# Designing a minibinder against nitrite reductase

The target was nitrite reductase from Alphaproteobacteria, possibly a single domain of it.

Target sequence: MAEYLVCSEHEIVDGGRKVVACGDKEIGIFRVKGALHAWHNMCPHRQGPICQGRIYPEVVEPVDENCEVRTLQYNEGNMHVACPWHGWEFNLETGRNPVGRYRLHRAELAIREGQVYVVL

Starting binder sequence: GKKEVRITRDPKTKELIIIEKDGDNVKEFTIKPEEMLKFLKNLLKRLLKQGGKEEDIITVRNQIRILAYVIDNNEPLDIFYIDPILQ

Backbone model:
């Protein structure tokens, strides 16, 4: 395993992110509800730079038996990041796409003396 | 070749500016965000009824979610598509 020093943990504010190169990998580190979550910067759709995407609250999209999209609602308790290429979105805490079975690839973090490391 | 579509939101008018590139042929047009959302919902309906590809259904559903949020919160938008579903 290699460890890559990123930054002080205070540099990543809640709702913020930092995207870093770790060898030949690119990792996005997000603070969500006070906790840090790290994801590989590769959308499972077509390898787009998911960690450069905008963050949106989860949209609840009910589709009825006639295939009609009903009233959309937002769940601000669940924040998603959306790929800038095709808009595929993933929950920042779980890495899951809300529509299909696709997931982001999680990266491991270590925090030592207030410093954030990516472990690969 | 591959068709490319870029969608941005004009910060003054709040309308969507859509630039489609198909080889050397470039088209630009505008559409109100609410009309684009209606179009995407209709596209989703067709994909679901006709058994569209899973990736296309995921793409359209996620785009509906993004656009709805952008409309409701008056957010900027800048999306780049390769091999677009939006035609």
């Amino acid at each position: 395993m290699a460890e890559y020093l990123v930054c002080s943990e205070h540099e990543i504010v809640d709702g913020g992110r930092k995207v870093v190169a770790c060898g030949d990998k690119e990792i996005g580190i997000f603070r969500v509800k006070g906790a840090l979550h790290a994801w590989h910067n590769m959308c499972p759709h077509r390898q787009g730079p998911i960690c450069q995407g905008r963050i949106y609250p989860e949209v609840v999209e009910p589709v009825d038996e006639n295939c009609e999209v009903r009233t959309l609602q937002y769940n601000e308790g669940n924040m998603h990041v959306a790929c800038p290429w095709h808009g595929w979105e993933f929950n920042l805490e779980t890495g899951r796409n809300p529509v299909g079975r696709y997931r982001l690839h999680r990266a491991e973090l270590a925090i030592r003396e207030g410093q954030v490391y990516v472990v690969l | 070749g591959k068709k490319e579509v870029r969608i941005t939101r004009d910060p003054k008018t709040k309308e969507l500016i859509i630039i489609e590139k198909d080889g050397d042929n470039v088209k630009e047009f505008t559409i109100k965000p609410e009309e684009m959302l209606k179009f995407l919902k209709n596209l989703l309906k067709r994909l679901l009824k006709q058994g569209g590809k899973e990736e296309d259904i995921i793409t359209v559903r996620n785009q509906i979610r993004i656009l709805a949020y952008v409309i409701d919160n008056n957010e900027p938008l800048d999306i780049f598509y390769i091999d677009p579903i939006l035609q």

All structures and effects on binding described here came from computer prediction, not from experiments.

1. The first candidate put proline in place of Ala68, in the binder's second helix, where the backbone hydrogen-bonded to target Tyr74. The result was a predicted loss. Proline kept that bond and touched target Leu72, but the binder's first helix gave up a salt bridge to target Glu68. Proline lacks the backbone NH that helices rely on, so it may have strained this one.

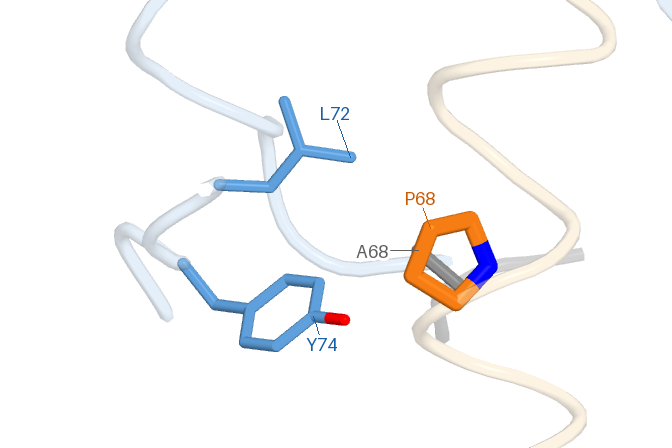
Proline in place of binder Ala68, near target Leu72 and Tyr74, with the old side chain gray, the new one orange and target residues blue. Throughout, dashed lines are the polar contacts of just the one model drawn; a bond that most other predictions lack is treated as absent in the text.

2. Three swaps came together: tyrosine in place of Ala68, leucine in place of Tyr69 and asparagine in place of Ile79. Beside Ala68, Tyr69 had rested against target Tyr56, Pro57 and Tyr74, while Ile79 had grazed target Pro84 and Trp85. This was a predicted loss. The binder could not be placed reliably, leaving no new contacts to interpret and no single swap to blame.

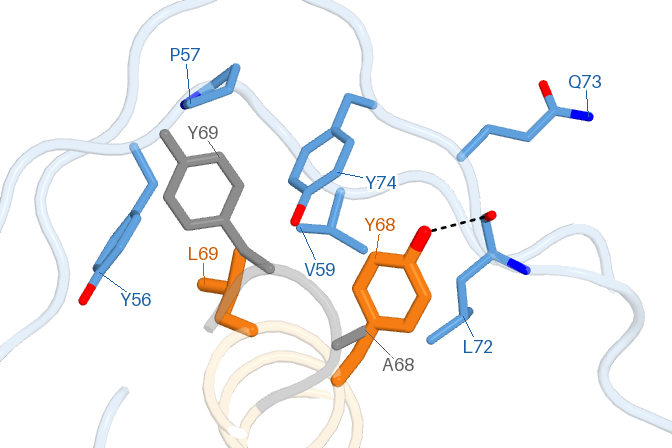
Tyrosine in place of binder Ala68 and leucine in place of Tyr69, with target Tyr56, Pro57, Leu72 and Tyr74.

3. Histidine went in place of Leu44, a first-helix residue that only brushed target Glu61, Val63 and Val69. A predicted loss followed. Histidine found no consistent partner, and the binder's nearby lysines came away from target Cys67 and Val69. Leucine may have helped hold this helix in position despite its light contact.

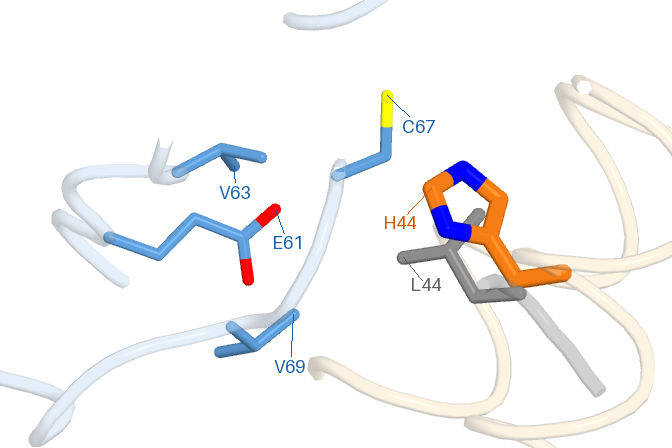
Histidine in place of binder Leu44, with target Glu61, Val63, Cys67 and Val69.

4. This candidate had leucine in place of Ile66 and isoleucine in place of Tyr81. Ile66, in the second helix, had touched target Tyr56, Ala82 and Gly87; Tyr81, in the fourth strand, had lain against target Trp85 and His86. The pair brought a predicted gain and became the parent, the design on which further swaps were made. Leu66 kept only Tyr56 and Ile81 only His86, so contacts did not explain the gain. Leucine generally suits helices and isoleucine suits strands, which may have helped.

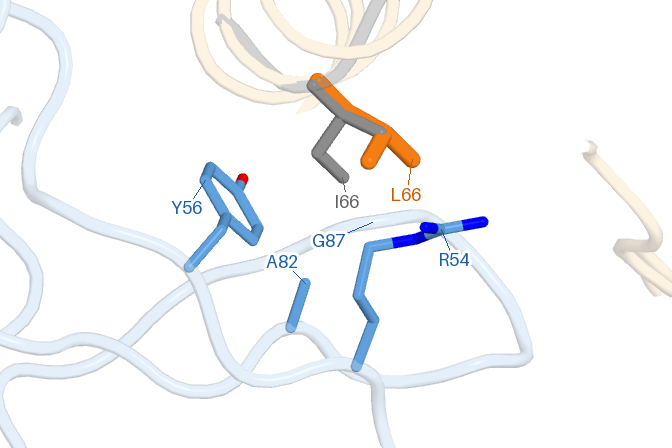
Leucine in place of binder Ile66, with target Arg54, Tyr56, Ala82 and Gly87.

5. Next came tyrosine in place of Glu54, a second-helix residue that formed a salt bridge with target Arg101. Predicted binding was essentially unchanged, and the parent stayed. The tyrosine lay against target Arg101 and Tyr102 and hydrogen-bonded to the Arg101 backbone, while binder Arg61 lost its hold on target Glu61. New packing probably offset the lost charge pairs.

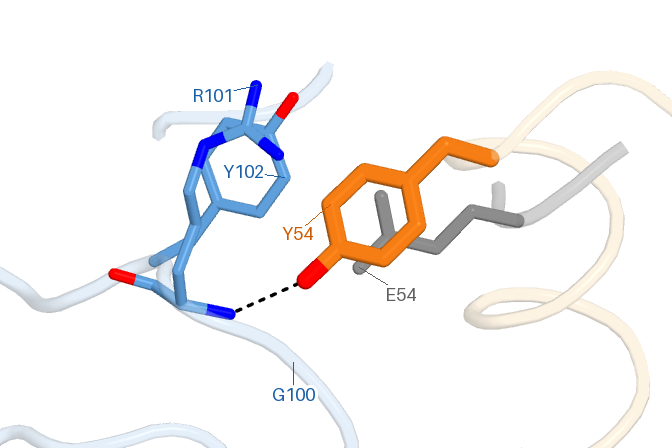
Tyrosine in place of binder Glu54, with target Gly100, Arg101 and Tyr102.

6. Lysine was tried in place of Ile58, which sat in the second helix among target Trp88, Val99, Gly100 and Tyr102. The predicted loss was large. Lysine reached the same neighbors, but binder Asn62 lost its hydrogen bond to target Asn97. Putting a charge into this largely nonpolar patch probably cost much in shed water, with no acidic partner to compensate.

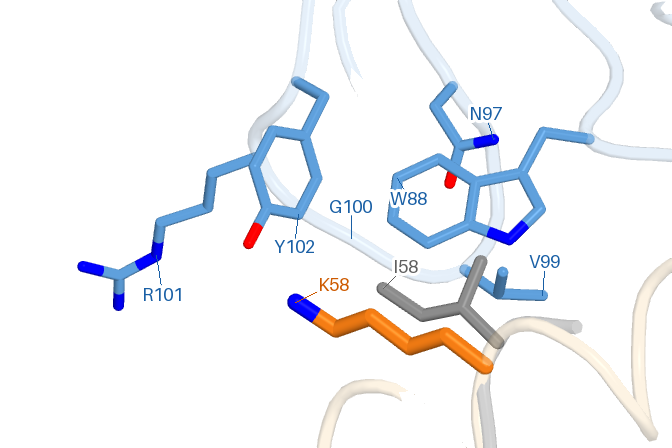
Lysine in place of binder Ile58, with target Trp88, Val99, Gly100 and Tyr102.

7. At the end of the second helix, phenylalanine went in place of Asn73, which had only skimmed target Tyr74. The prediction hardly moved, so the swap was not kept. The new ring packed against Tyr74, while binder Ile82 lost a backbone hydrogen bond to target His86. Any benefit from the aromatic contact may have been small or canceled out.

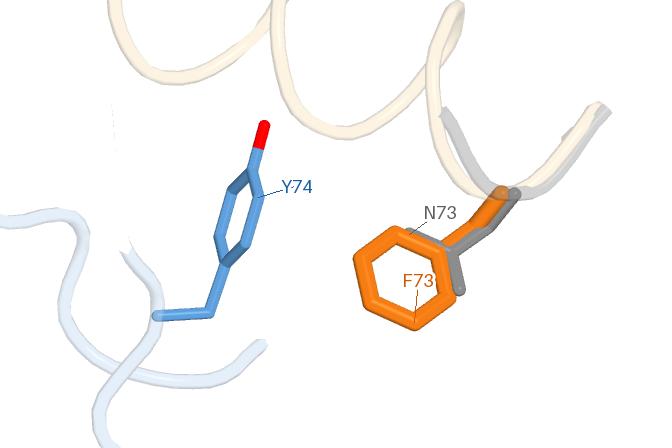
Phenylalanine in place of binder Asn73, beside target Tyr74.

8. Another candidate put methionine in place of Ile58, in the patch formed by target Trp88, Val99, Gly100 and Tyr102. It produced a predicted loss, though a smaller one than lysine had. Methionine kept those contacts and added target Asn97. Being nonpolar was apparently not enough: the site seemed to prefer isoleucine's compact, branched shape to a long, flexible chain.

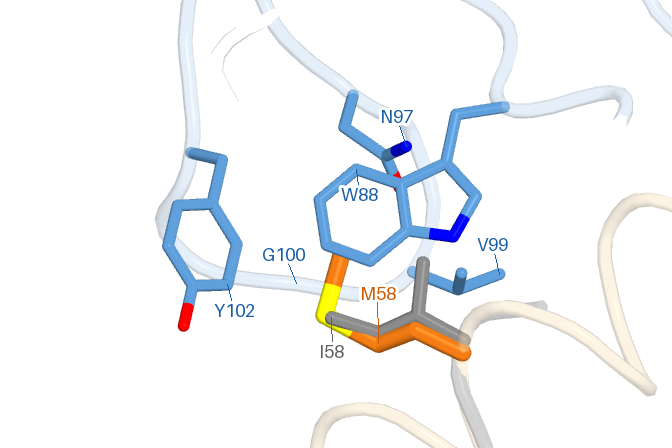
Methionine in place of binder Ile58, with target Trp88, Asn97, Val99, Gly100 and Tyr102.

9. Aspartate went in place of Val70, a second-helix residue in faint contact with target Arg54. The model predicted a loss. Aspartate hydrogen-bonded to target Tyr56 but formed no salt bridge with the arginine. That bond may not have repaid the cost of partly burying a charge, and aspartate is also a poor helix former.

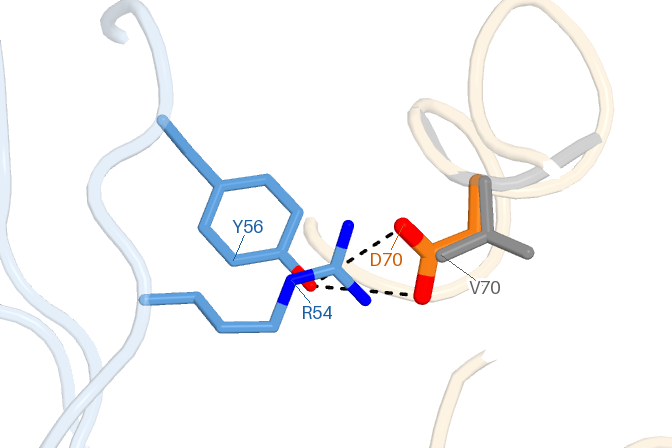
Aspartate in place of binder Val70, with target Arg54 and Tyr56.

10. The fourth strand received glutamine in place of Leu77 and leucine in place of Phe80. Leu77 had grazed target Arg54, and Phe80 had paired backbone to backbone with target Pro84. Together they gave a large predicted loss. Gln77 hydrogen-bonded to Arg54, but the bond to Pro84 vanished, as did binder Ile82's backbone bond to target His86. The strand had probably slipped, though neither swap alone could be blamed.

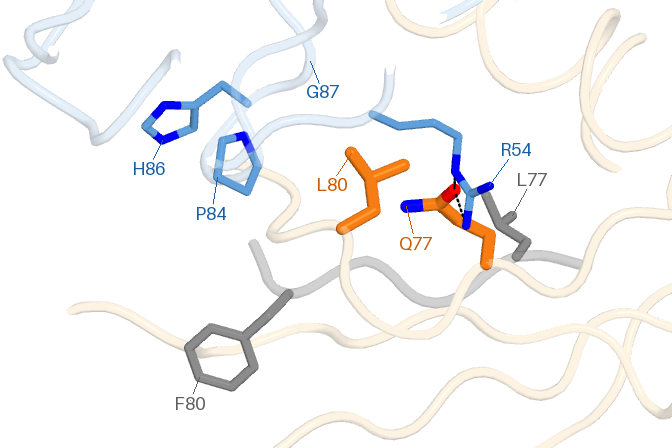
Glutamine in place of binder Leu77 and leucine in place of Phe80, with target Arg54, Pro84, His86 and Gly87 and the old binder overlaid on the new pose.

11. This time leucine went in place of Ala68, whose contact had been the backbone hydrogen bond to target Tyr74. A predicted gain made this candidate the parent. The bond disappeared, but leucine reached target Pro62, Val69 and Leu72, and the first helix rearranged its contacts around target Cys67. Leucine likely filled a nonpolar space that alanine was too short to reach, while still suiting the helix.

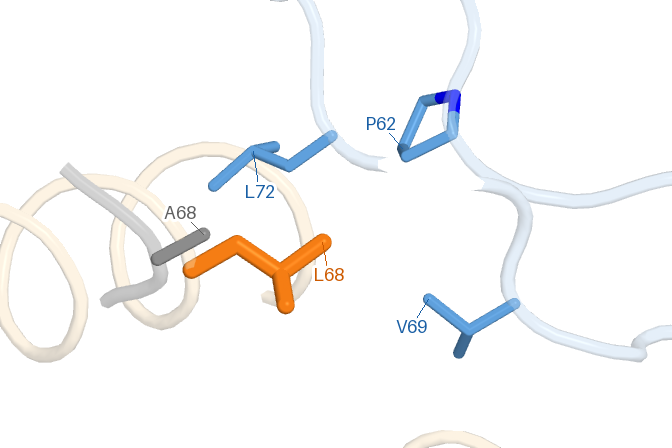
Leucine in place of binder Ala68, with target Pro62, Val69 and Leu72.

12. Phenylalanine in place of Leu68 was combined with isoleucine in place of Tyr69. Leu68 had touched target Pro62, Val69 and Leu72, and Tyr69 had covered target Arg54, Tyr56, Pro57 and Tyr74. The outcome was a predicted loss. Phe68 left Pro62 and Val69 for target Val59 and Tyr74, while Ile69 reached only Tyr56 and Val59. Either the redirected side chain at 68 or the missing ring at 69 could have been responsible.

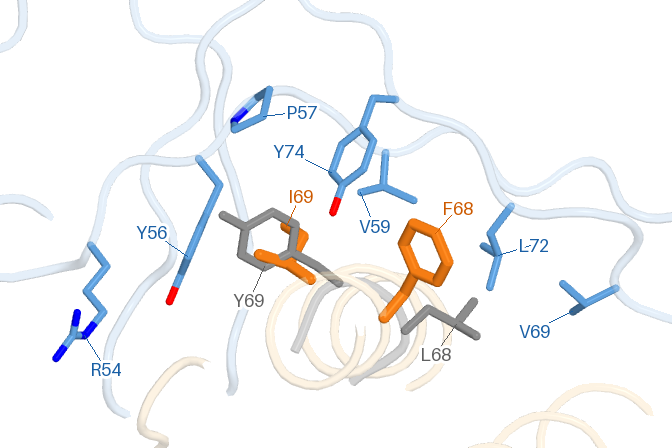
Phenylalanine in place of binder Leu68 and isoleucine in place of Tyr69, with target Tyr56, Pro57, Val59, Val69, Leu72 and Tyr74.

13. Here the swaps were tyrosine in place of Ile64, which touched target Val63 from the second helix, and aspartate in place of Glu75, a loop residue salt-bridged to target Arg54. No real change was predicted, and the parent stood. Tyr64 added target Pro62 and Asp75 kept the bridge, but binder Leu68 lost target Val69. The contacts gained and lost may have balanced.

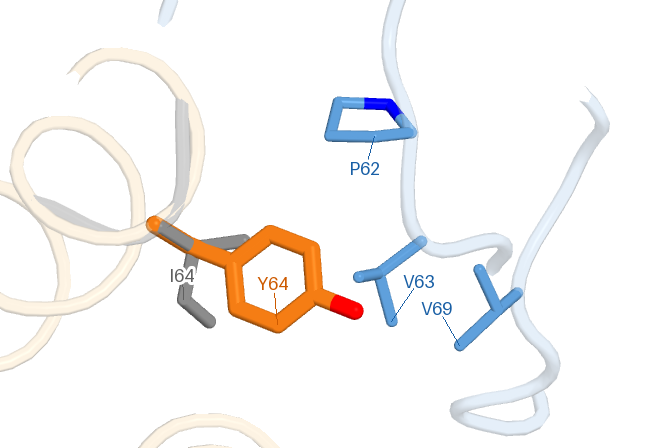
Tyrosine in place of binder Ile64, with target Pro62, Val63 and Val69.

14. The second helix took glutamine in place of Thr59, valine in place of Leu66 and phenylalanine in place of Leu68. Thr59 had hydrogen-bonded to target Trp88, Leu66 had touched target Tyr56, and Leu68 had met target Pro62, Val69 and Leu72. A large predicted loss resulted. Gln59 packed against target His86 and Trp88 without the hydrogen bond, Val66 kept Tyr56, and Phe68 again left Pro62 and Val69. The missing bond, the shifted packing and valine's weak helix preference were all plausible contributors.

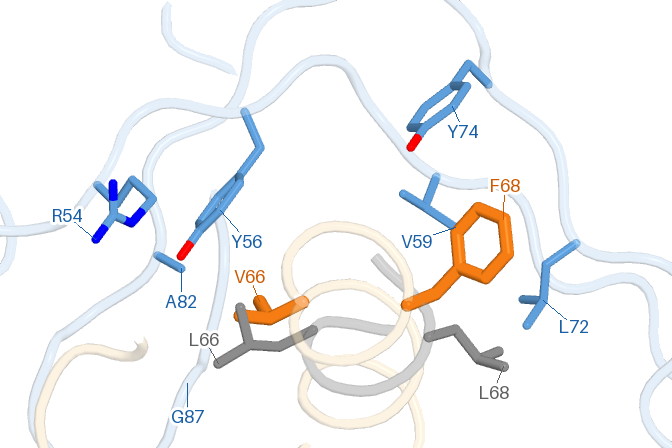
Valine in place of binder Leu66 and phenylalanine in place of Leu68, with target Tyr56, Val59, Leu72 and Tyr74.

15. This candidate carried glutamine in place of Leu44, asparagine in place of Lys45 and valine in place of Ile82. Leu44 and Lys45 had touched target Cys67; Ile82 had packed against target Trp85, its backbone bonded to target His86. The set came out as a predicted loss. Neither new first-helix residue held a lasting contact, and Val82 kept the bond but lost Trp85. Reduced nonpolar contact at both sites was a likely cause.

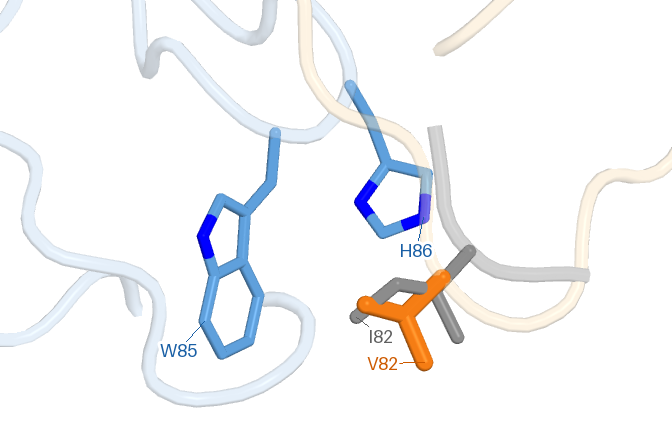
Valine in place of binder Ile82, with target Trp85 and His86.

16. Isoleucine in place of Leu48, which grazed target Cys67 from the first helix, came with aspartate in place of Glu75, the partner of target Arg54. These gave a predicted loss. Both contacts survived, but binder Pro76 lost its backbone hydrogen bond to Arg54. The shorter acid may have tugged the loop, although it had appeared in candidate 13 without a net loss, so isoleucine could also have mattered.

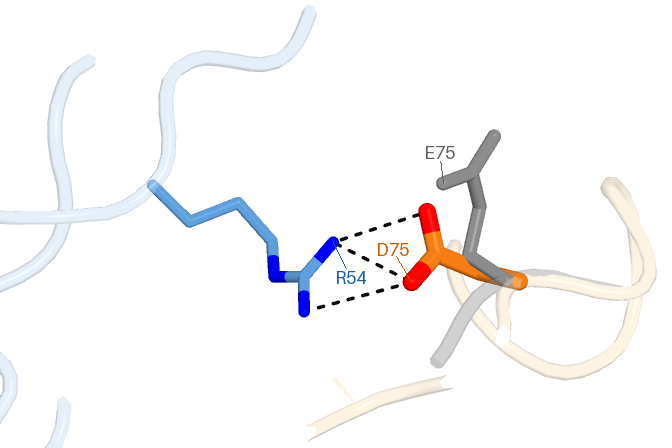
Aspartate in place of binder Glu75, beside target Arg54.

17. The next swaps were alanine in place of Lys41, isoleucine in place of Gln63 and glutamine in place of Leu66. Lys41 had touched target Cys67 and salt-bridged to target Glu68, Gln63 had hydrogen-bonded to the backbone of target His86, and Leu66 had touched target Tyr56. With a predicted gain, this became the parent. Ala41 and Ile63 made only faint contacts, but Gln66 kept Tyr56 and hydrogen-bonded to target Arg54, and binder Arg65 gained a salt bridge to target Glu58. These polar links may have outweighed those lost, though no swap was tested alone.

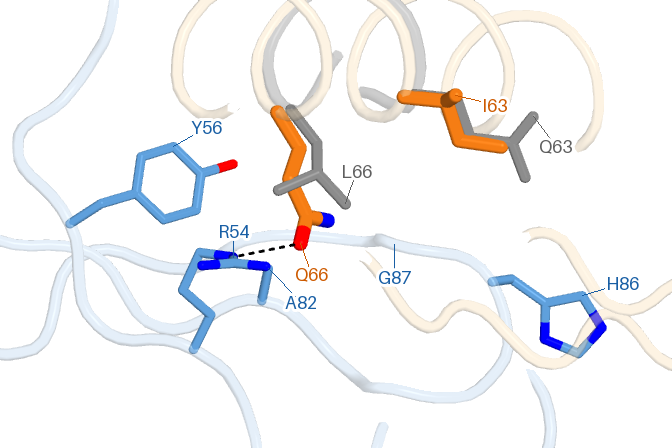
Isoleucine in place of binder Gln63 and glutamine in place of Leu66, with target Arg54, Tyr56 and His86.

18. Leucine in place of Phe80 was now tried alone, at a position whose backbone paired with target Pro84 and Trp85. Predicted binding held level, and the parent was retained. Leucine preserved the pairing, suggesting that the backbone mattered more than the ring. That cast suspicion on Gln77 in candidate 10, although the parent had differed then.

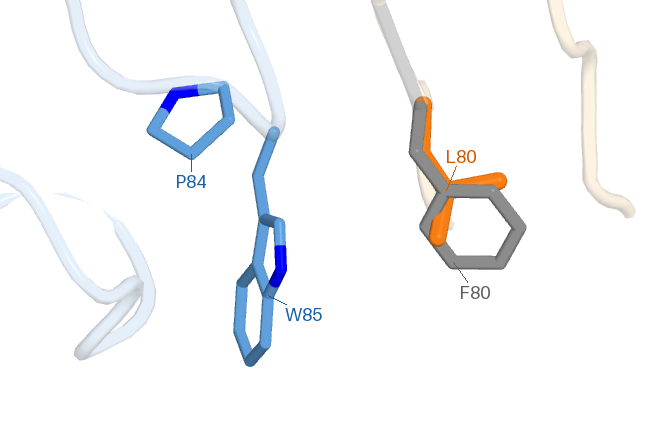
Leucine in place of binder Phe80, with target Pro84 and Trp85.

19. This candidate had arginine in place of Leu44, asparagine in place of Glu54 and arginine in place of Asn73. The old residues had, respectively, touched target Val63, salt-bridged to target Arg101 and hydrogen-bonded to target Tyr74. The model predicted a large loss. Arg44 still touched Val63, but Asn54 and Arg73 made only glancing contacts, and binder Arg65 lost target Glu58. Giving up polar links without replacement probably hurt, though the swaps could not be separated.

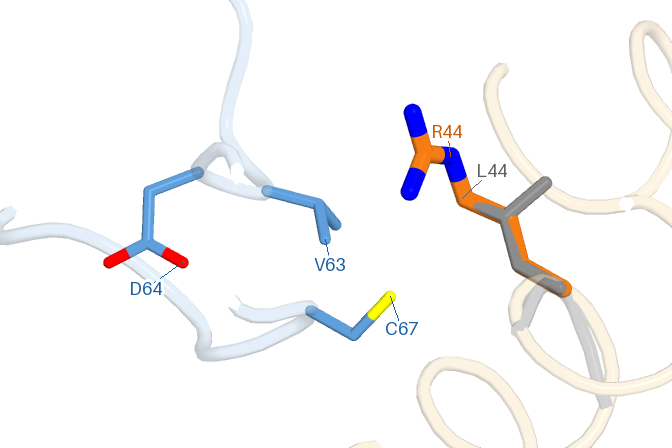
Arginine in place of binder Leu44, with target Val63, Asp64 and Cys67.

Candidate 17 was the best overall, a large predicted gain over the start, with a confidently modelled interface. It differed from the starting binder by Ala41, Ile63, Gln66, Leu68 and Ile81.

Final binder sequence: GKKEVRITRDPKTKELIIIEKDGDNVKEFTIKPEEMLKFLANLLKRLLKQGGKEEDIITVRNIIRQLLYVIDNNEPLDIFIIDPILQ

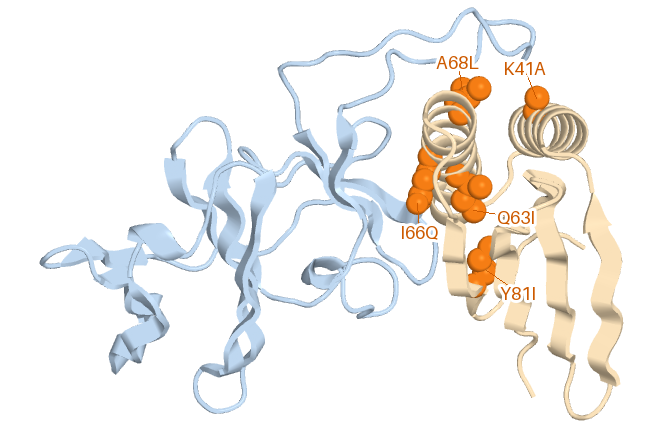
The final complex, with the target pale blue, the binder pale orange and side chains that differ from the start as orange spheres.

The predictions favored an interface carried by the binder's second helix. They preferred compact, branched Ile58 against target Trp88, Val99, Gly100 and Tyr102, and medium-sized, nonpolar Leu68 against target Pro62 and Val69. Binder Tyr69 spread its ring across target Tyr56, Pro57 and Tyr74, and was replaced only in combinations that lost ground.

Polar side chains completed the modelled fit, though their separate contributions were not isolated. Binder Thr59 hydrogen-bonded to target Trp88, and Asn62 to target Glu89 and Asn97. Binder Arg61 and Arg65 faced the acidic patch of target Glu58, Glu61 and Glu89, while binder Gln66 and Glu75 met target Arg54. In the fourth strand, binder positions 80 to 82 bonded through their backbones to target Pro84, Trp85 and His86, with either phenylalanine or leucine serving at 80.

The predictions disfavored lysine or methionine at binder position 58, proline at 68, aspartate at 70 and histidine at 44. Less certainly, since these came only in combinations, they argued against aromatic rings at 68 and other polar residues at 44. Extra contacts alone, as with Tyr54 and Phe73 on the binder, brought no predicted gain.